An antibody Fv against immunity protein 35

The starting design was an antibody Fv that sat across strands, loops and a short helical stretch of immunity protein 35, from a polymorphic toxin system of Actinomycetes. Binding was never measured; all structures and outcomes here are computed predictions.

The target, possibly one domain of the protein: MNIQELSALLQSKGVPADAYSIGSDSNESYCLLLEQGSWHVYYSERGNRNEERVYTSEADACQALLDMLLRDRTVQSYMRDN

The starting design: VH: DVQLQESGPSLVKPSQTLSLTCSVTGDSVTSGPWSWIRKFPGNRLEYMGYVGRTGHIAYNPSLKSRISITRDTSKNQYYLDLNSVTTEDTATYYCANESRGYWGQGTLVTVSA VL: DIVLTQSPATLSVTPGNSVSLSCRASQSVSNYLHWYQQKSHESPRLLIKAASTLLSGIPSRFSGSGSGTDFTLSINSVETEDFGMYFCQQDVNSHVTFGGGTKLEIK

Modelled complex:
Amino acid sequence: MNIQELSALLQSKGVPADAYSIGSDSNESYCLLLEQGSWHVYYSERGNRNEERVYTSEADACQALLDMLLRDRTVQSYMRDN
Amino acid sequence: DVQLQESGPSLVKPSQTLSLTCSVTGDSVTSGPWSWIRKFPGNRLEYMGYVGRTGHIAYNPSLKSRISITRDTSKNQYYLDLNSVTTEDTATYYCANESRGYWGQGTLVTVSA
Amino acid sequence: DIVLTQSPATLSVTPGNSVSLSCRASQSVSNYLHWYQQKSHESPRLLIKAASTLLSGIPSRFSGSGSGTDFTLSINSVETEDFGMYFCQQDVNSHVTFGGGTKLEIK
């Protein structure tokens, strides 16, 4: 799974667009960034990277972001109500 | 429908501690940053601090020596304690998750002898 | 500290005219700059998120622009309900700050 496929999958599952950010940091979002050849996945909050994981594989990073979003209670509540 | 409600005293004497409660319904106090913000007479807003999603706490440096923000996840509430108040702490106090557009109605706290 | 300077402090406008409100940051805040409206006896209302994203339910006559240090809130064809205080806020780091505000009043 690459980042284009991940974006399509998140939209099809009804994940709120403001819950994640691919390619850039966004406050109060799960972020997926490529930095110096490594894929970083984390939750951003006012300049802090929380629960950060680093991967060498785009596919592993994409799966990690998906898993974090689907386990998030706020995201789950939104998806259930919509 | 997320709702925030401030509660606590409307009058506090100088040198005492101002204690406020924010009760949150429709969202969890663990979902993101939950803030205390105050408005002084003359329409100036001051950010006081927040408790973040993971329990991380950050304070306005000008208040750091006398402010405490805590939360109780079982009651879905978070709290403000402001120690050693003076008349200059007279303000309307808001609890907020402002980045999501959620604000309490505000509570006026007057510090007076 | 990141200081946000709003100008003008007071802006008098005849309904139907357009205005722009300025917010300048003392150092870059990227696009982590947000705009709030506060009317008398009301809580602040989030208008614009991340410099330019209009919140659902906010009239399309409001728009935001800028990045880094210079930001503008624009109101096309001001309506009587738009009078009140306008604040910018940055949250690029955990030391969150507000601007001093611009009062929008009837001319």
């Amino acid at each position: 799974m690459n980042i284009q496929e991940l974006s399509a999958l998140l939209q099809s599952k009804g994940v709120p667009a403001d819950a994640y950010s691919i390619g850039s940091d966004s406050n109060e979002s799960y972020c997926l960034l490529l930095e110096q050849g490594s894929w970083h996945v984390y939750y951003s909050e006012r300049g802090n990277r929380n629960e950060e994981r680093v991967y060498t594989s785009e596919a592993d990073a994409c799966q990690a972001l998906l898993d974090m979003l689907l386990r998030d209670r706020t995201v789950q509540s939104y998806m259930r109500d919509n | 429908d997320v709702q925030l409600q401030e509660s606590g005293p409307s009058l506090v004497k100088p040198s005492q501690t101002l204690s406020l409660t924010c009760s949150v319904t429709g969202d969890s106090v663990t979902s993101g940053p939950w803030s205390w913000i105050r408005k002084f007479p003359g329409n100036r807003l001051e950010y006081m601090g927040y408790v973040g999603r993971t329990g991380h706490i950050a304070y306005n440096p000008s208040l750091k020596s006398r402010i405490s923000i805590t939360r109780d996840t079982s009651k879905n509430q978070y709290y403000l304690d402001l120690n050693s108040v003076t008349t200059e702490d007279t303000a309307t106090y808001y609890c907020a998750n402002e980045s999501r557009g959620y604000w309490g109605q505000g509570t006026l706290v007057t510090v007076s002898a | 500290d990141i200081v946000l300077t709003q100008s003008p402090a007071t802006l008098s406008v005849t309904p139907g005219n357009s205005v722009s409100l300025s917010c300048r940051a003392s150092q870059s805040v990227s696009n982590y700059l947000h705009w709030y409206q506060q009317k008398s006896h009301e809580s602040p209302r989030l208008l614009i998120k991340a410099a330019s994203t209009l919140l659902s339910g906010i009239p399309s006559r409001f728009s935001g622009s800028g990045s880094g240090t210079d930001f503008t809130l624009s109101i096309n064809s001001v309506e009587t309900e738009d009078f009140g205080m306008y604040f910018c806020q940055q949250d690029v780091n955990s030391h969150v700050t507000f601007g001093g505000g611009t009062k929008l009043e009837i001319k």

Numbering is sequential along each chain. Binder residues are marked VH or VL, and unmarked residues are the target's.

The interface centred on R46, which formed salt bridges with VH E98 and VL D91, hydrogen-bonded to VH Y47, and lay against VH P33, VH Y50 and VL V96. Nearby, VH S99 and VH R100 engaged E28, and VH R53 reached D72. Each round began from the best design so far, the parent.

Round 1 swapped R to P at VH position 53. The arginine had bridged to D72, leaned on Y43, hydrogen-bonded to Y30 and made a backbone hydrogen bond with E45. With this swap, predicted binding ended up far worse. The binder could not be placed reliably, plausibly because proline lacks both the charge and a backbone NH.

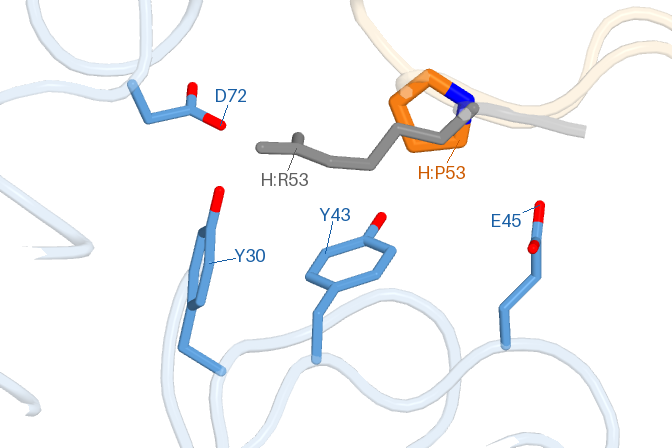
R to P at VH position 53, with the old side chain gray, the new one orange, and target Y30, Y43, E45 and D72 blue. Throughout, dashed lines are the polar contacts of just the one model drawn; the text follows the consensus of the predictions, so the two can differ.

Round 2 combined R to W at VH position 53, the partner of D72, with V to S at VL position 92, which had grazed R46 and G47. These swaps were predicted to weaken binding. No dependable pose emerged; losing the salt bridge may have contributed.

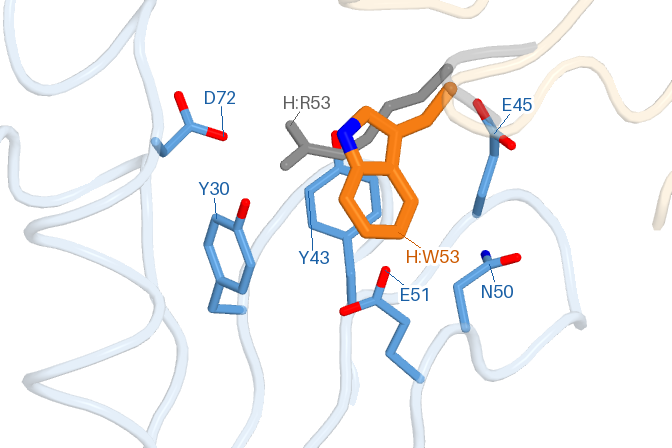
R to W at VH position 53, with target Y43, E45 and D72.

Round 3 swapped S to E at VL position 94, whose backbone had hydrogen-bonded to that of R46. Computationally, this binder compared favorably with the parent and replaced it. The glutamate kept the backbone bond and added a hydrogen bond to N48, probably because the longer side chain could reach that amide.

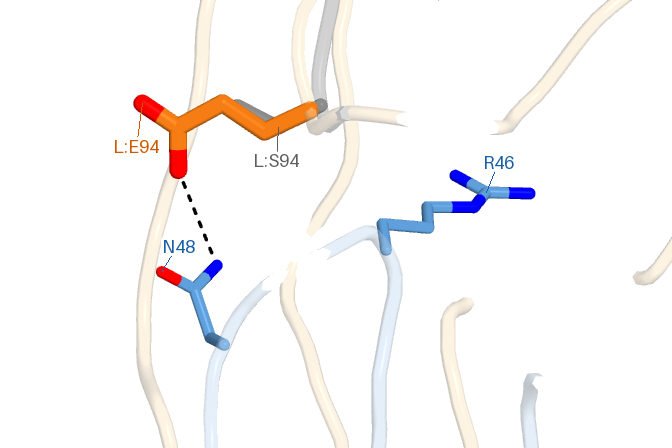
S to E at VL position 94, with target R46 and N48.

Round 4 swapped G to N at VH position 52 and T to P at VH position 54. The glycine had brushed E45, and the threonine had rested on and hydrogen-bonded to N50. As for this pair, modelled binding ended up much worse. The pose was uncertain; losing glycine and gaining proline may have distorted CDR-H2.

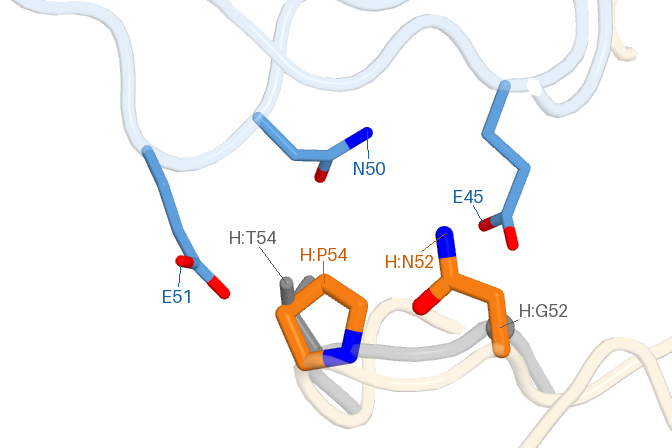
G to N at VH position 52 and T to P at VH position 54, laid onto the parent's pose, with target E45, N50 and E51.

Round 5 swapped G to S at VH position 52, beside E45, and D to N at VL position 91, which had bridged to R46 and hydrogen-bonded to N27 while sitting close to the like-charged E28. The pair weakened predicted binding. No reliable pose resulted, but neutralizing a partner of R46 is a plausible cost.

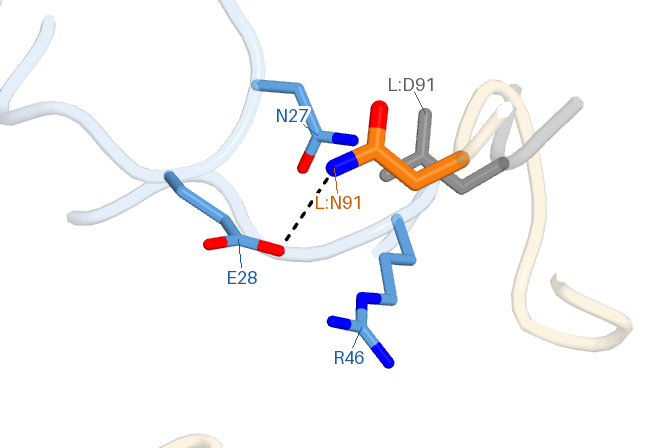
D to N at VL position 91, with target N27, E28 and R46.

Round 6 swapped G to Y at VH position 32, which had skimmed E45, and R to F at VH position 53, which had bridged to D72. Computationally, the variant bound less well than the parent. The tyrosine met Y43 and T74, and the phenylalanine lay against Y43, N50 and E51. The new aromatic packing apparently did not repay the lost links to D72 and Y30.

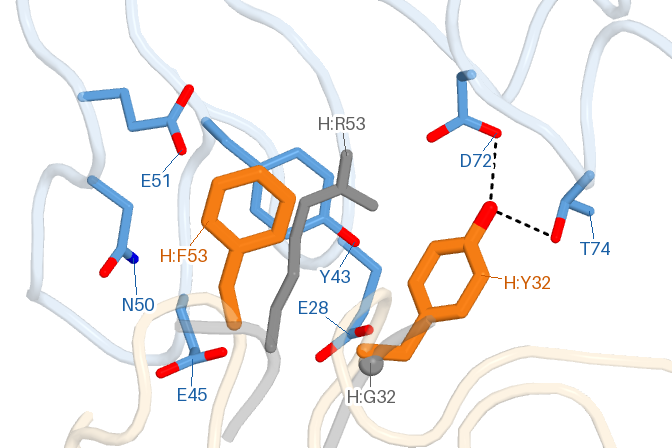
G to Y at VH position 32 and R to F at VH position 53, with target Y43, N50, E51, D72 and T74.

Round 7 swapped P to F at VH position 33, which had nestled against E28, E45 and R46, and R to L at VH position 53, opposite D72. Predicted binding ended up far worse. The complex was poorly defined, perhaps through crowding by the ring, loss of the charge, or both.

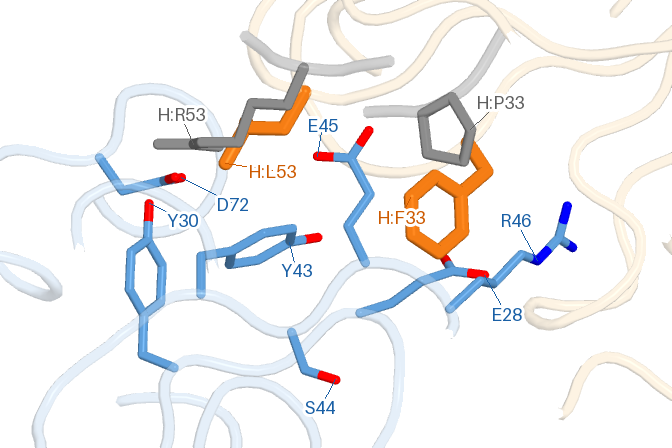
P to F at VH position 33 and R to L at VH position 53, with target E28, E45, R46 and D72.

Round 8 altered the same contacts, with P to R at VH position 33 and R to V at VH position 53. These swaps were predicted to weaken binding greatly. No trustworthy pose emerged, so an arginine near E28 and E45 apparently could not stand in for the one facing D72.

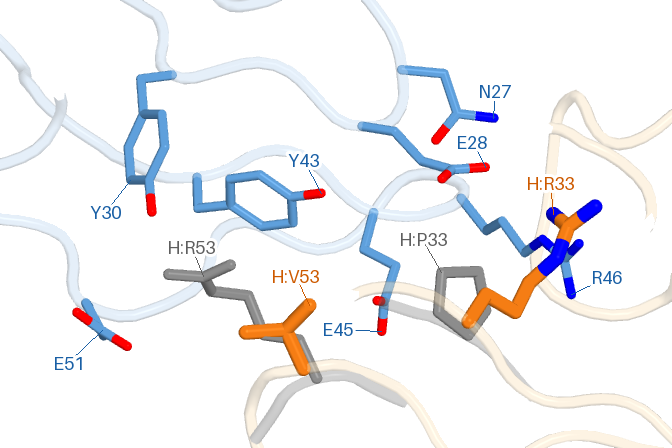
P to R at VH position 33 and R to V at VH position 53, laid onto the parent's pose, with target E28, Y43, E45 and R46.

Round 9 swapped E to D at VH position 98, a salt-bridge partner of R46, and H to F at VL position 95, which had no persistent target contact. Computationally, this binder bound far better and became the parent. The aspartate kept the bridge, and the phenylalanine stayed off the target. VH T54 gained contact with Y43, while hydrogen bonds to Y30 and N50 and the contact of VH P33 with E45 disappeared. The contacts do not explain so large a gain. A shorter acid might hold R46 better, or the phenylalanine might steady CDR-L3, but neither was tested alone.

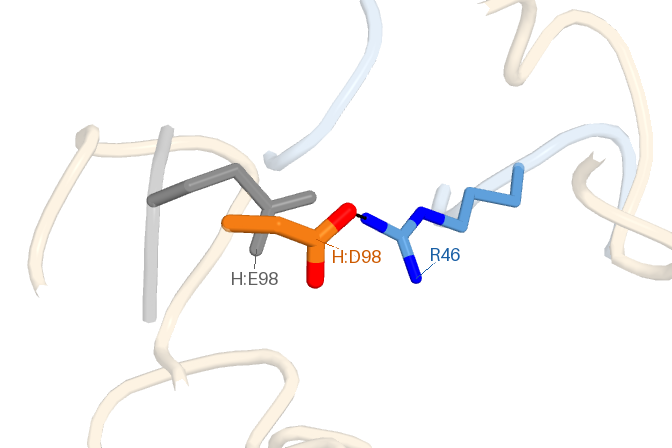
E to D at VH position 98, with target R46.

Round 10 swapped S to L at VH position 31, which had grazed T74, and R to L at VH position 53, now lying on Y43 and T74 while bridging to D72. With both leucines, expected binding ended up much worse. The pose was unresolved, again suggesting that hydrophobic bulk could not replace this arginine.

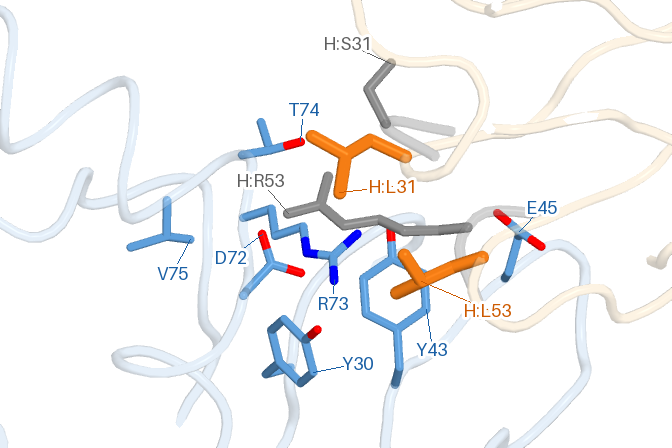
S to L at VH position 31 and R to L at VH position 53, laid onto the parent's pose, with target Y43, D72 and T74.

Round 11 swapped S to A at VH position 99, which had hydrogen-bonded to E28, and D to K at VL position 91, which had bridged to R46. These CDR3 swaps sharply weakened predicted binding. The alanine merely touched E28, and the lysine bridged to E28 but sat close to R46. Repulsion there, along with the lost hydrogen bond, probably outweighed the new bridge.

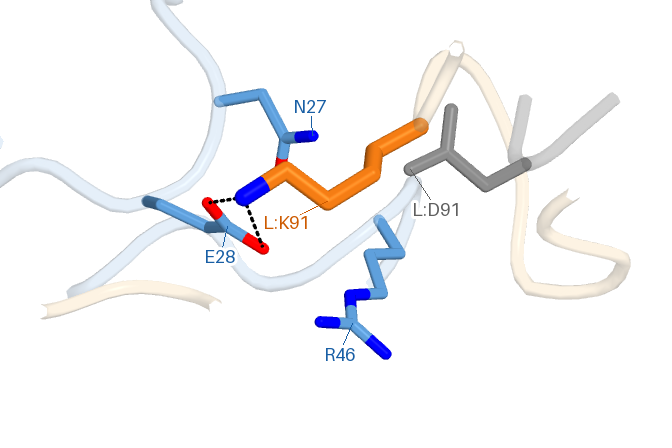
D to K at VL position 91, with target N27, E28 and R46.

Round 12 swapped T to I at VH position 54, which had rested on Y43, N50 and E51, and S to E at VH position 99, the hydrogen-bond partner of E28. Computationally, the variant compared very unfavorably with the parent. The pose shifted, the isoleucine kept only N50, and VH P33 left R46. The glutamate lay against N27 and E28, where like charges may have driven the shift.

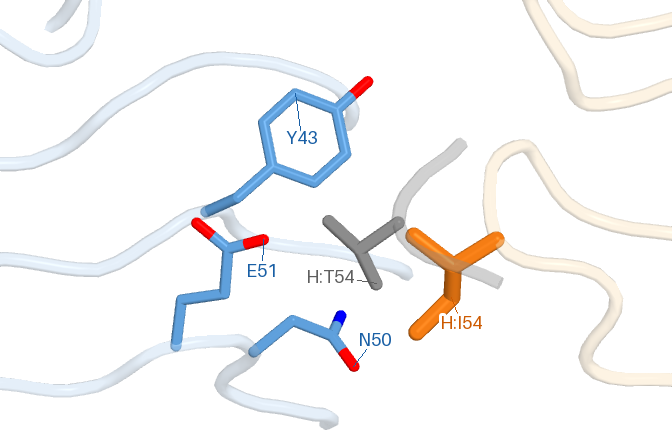
T to I at VH position 54, with target Y43, N50 and E51.

Round 13 swapped L to E at VL position 55 and F to P at VL position 95, neither in lasting contact with the target. As for this pair, predicted binding ended up worse. Both stayed off the target, but VL E94 lost its backbone bond to R46 and VH H56 its hydrogen bond to N48. The proline may have reshaped CDR-L3.

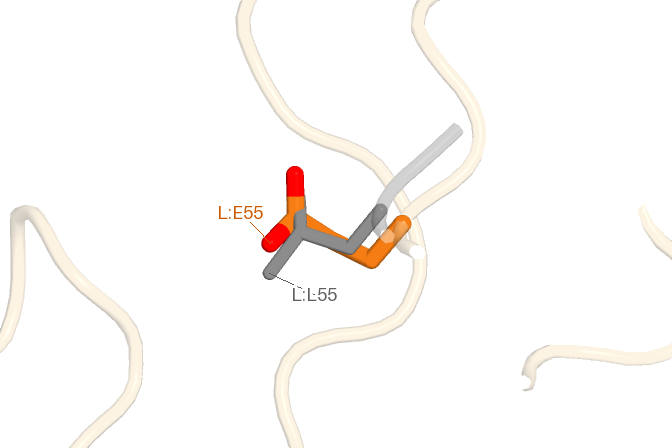
L to E at VL position 55, with no target residue near enough to draw.

Round 14 swapped T to S at VH position 54, taking a methyl group from the residue touching Y43, N50 and E51. This CDR-H2 swap was predicted to weaken binding greatly. The serine hydrogen-bonded to N50 but lost Y43 and E51. Although other hydrogen bonds appeared too, the methyl's snug fit seems to have mattered more.

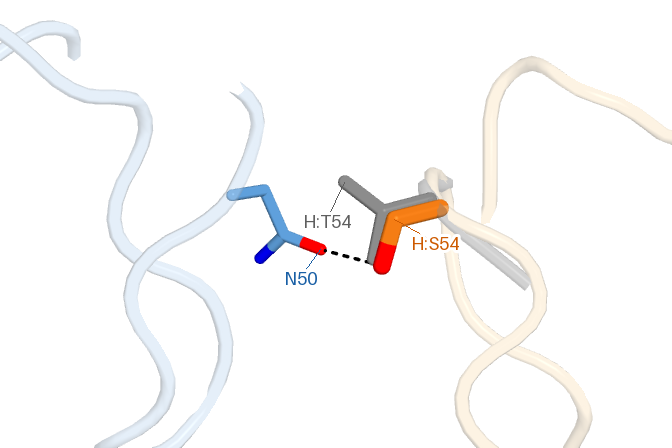
T to S at VH position 54, with the parent laid onto the new pose beside target N50.

Round 15 swapped R to P at VH position 53, the partner of D72, and R to Q at VH position 100, by then only brushing E28. Computationally, this binder fell far below the parent. It had no reliable placement, and round 1 suggests that the proline alone could account for that.

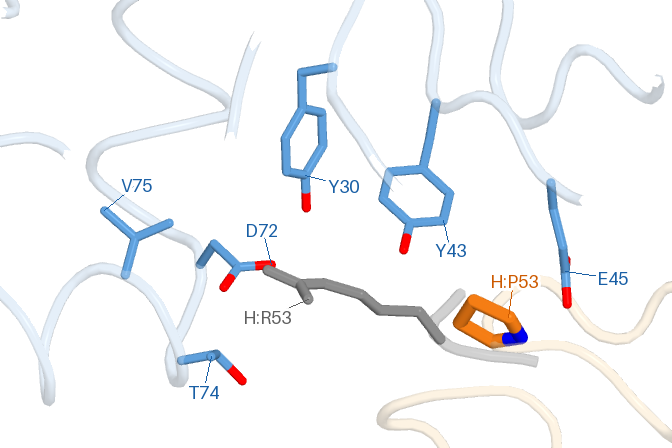
R to P at VH position 53, with target Y43, E45, D72 and T74.

Round 16 swapped P to D at VH position 33, which had lain against R46. With the aspartate, modelled binding ended up far worse. It bridged to R46 but pressed close to E28 and E45, and VH T54 lost Y43 and E51. The acidic neighbours likely made this a poor place for a negative charge.

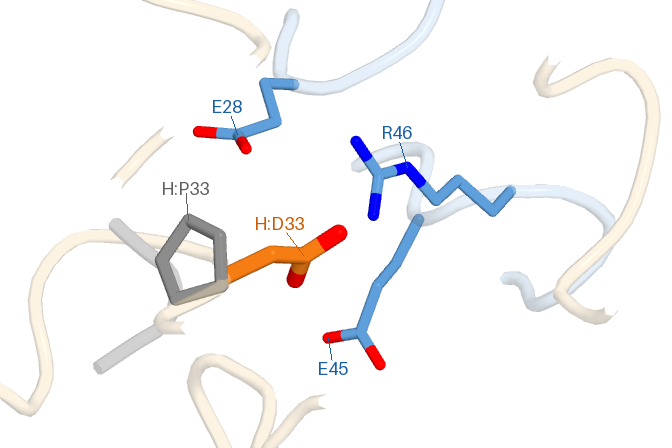
P to D at VH position 33, with target E28, E45 and R46.

Round 17 swapped Y to S at VL position 32, which had leaned on N27, and V to W at VL position 92, at the edge of R46 and G47. These VL swaps strengthened predicted binding and were carried forward. The serine let go of the target, the tryptophan remained peripheral, and VH H56 gained contact with N50. The Fv may have settled more comfortably, but the contacts explain little and neither swap was isolated.

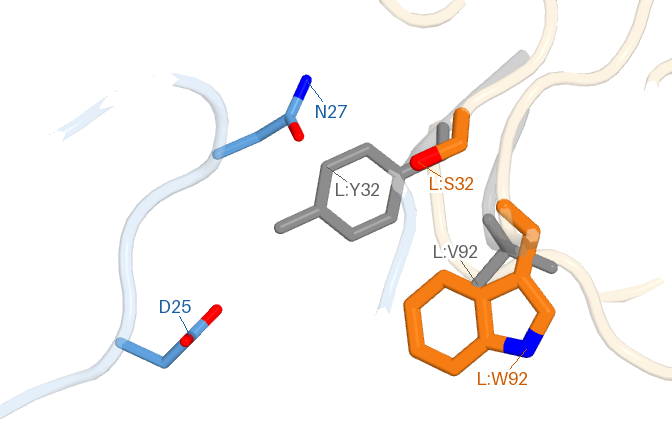
Y to S at VL position 32 and V to W at VL position 92, with target D25 and N27.

Round 18 swapped S to H at VH position 31, which had skimmed T74, and Y to Q at VH position 50, which had flanked R46. Computationally, the variant bound far less well than the parent. It took a different pose, with the histidine hydrogen-bonded to E45 and the glutamine against R73 and T74. Losing the aromatic wall beside R46 may have unseated it.

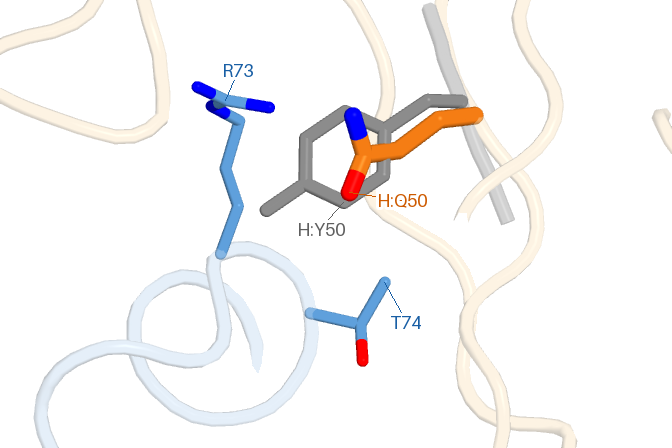
Y to Q at VH position 50, with the parent laid onto the new pose beside target R73 and T74.

The best design came from round 17. It carried E to D at VH position 98 and, in VL, Y to S at position 32, V to W at position 92, S to E at position 94 and H to F at position 95. Its interface was confidently modelled, and it was predicted to bind far better than the start.

The final design: VH: DVQLQESGPSLVKPSQTLSLTCSVTGDSVTSGPWSWIRKFPGNRLEYMGYVGRTGHIAYNPSLKSRISITRDTSKNQYYLDLNSVTTEDTATYYCANDSRGYWGQGTLVTVSA VL: DIVLTQSPATLSVTPGNSVSLSCRASQSVSNSLHWYQQKSHESPRLLIKAASTLLSGIPSRFSGSGSGTDFTLSINSVETEDFGMYFCQQDWNEFVTFGGGTKLEIK

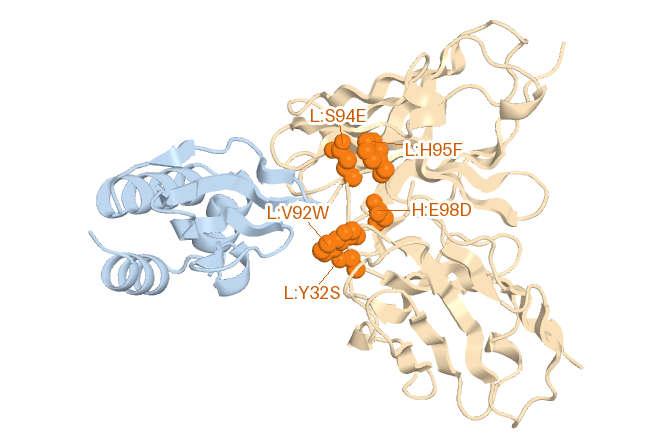
The final complex, with the target pale blue, the binder pale orange, and side chains that differ from the start as orange spheres.

Overall, the predictions favored enclosing R46 with aspartates at VH 98 and VL 91, a hydrogen bond from VH Y47, and walls formed by VH P33, VH Y50 and VL V96. They also favored arginine at VH 53 to cross Y43 and reach D72, threonine at VH 54 to fit against Y43, N50 and E51, and glutamate at VL 94 to join VH H56 at N48. E28 was served by VH S99 and VH R100. The gains from VH D98 with VL F95, and from VL S32 with VL W92, were seen only as pairs.

The predictions argued against replacing VH R53, VH T54 or VH P33, introducing proline into CDR-H2 or CDR-L3, putting a positive charge beside R46, or adding acids beside E28 and E45. Extra hydrogen bonds and salt bridges did not pay when they cost close packing or brought like charges together.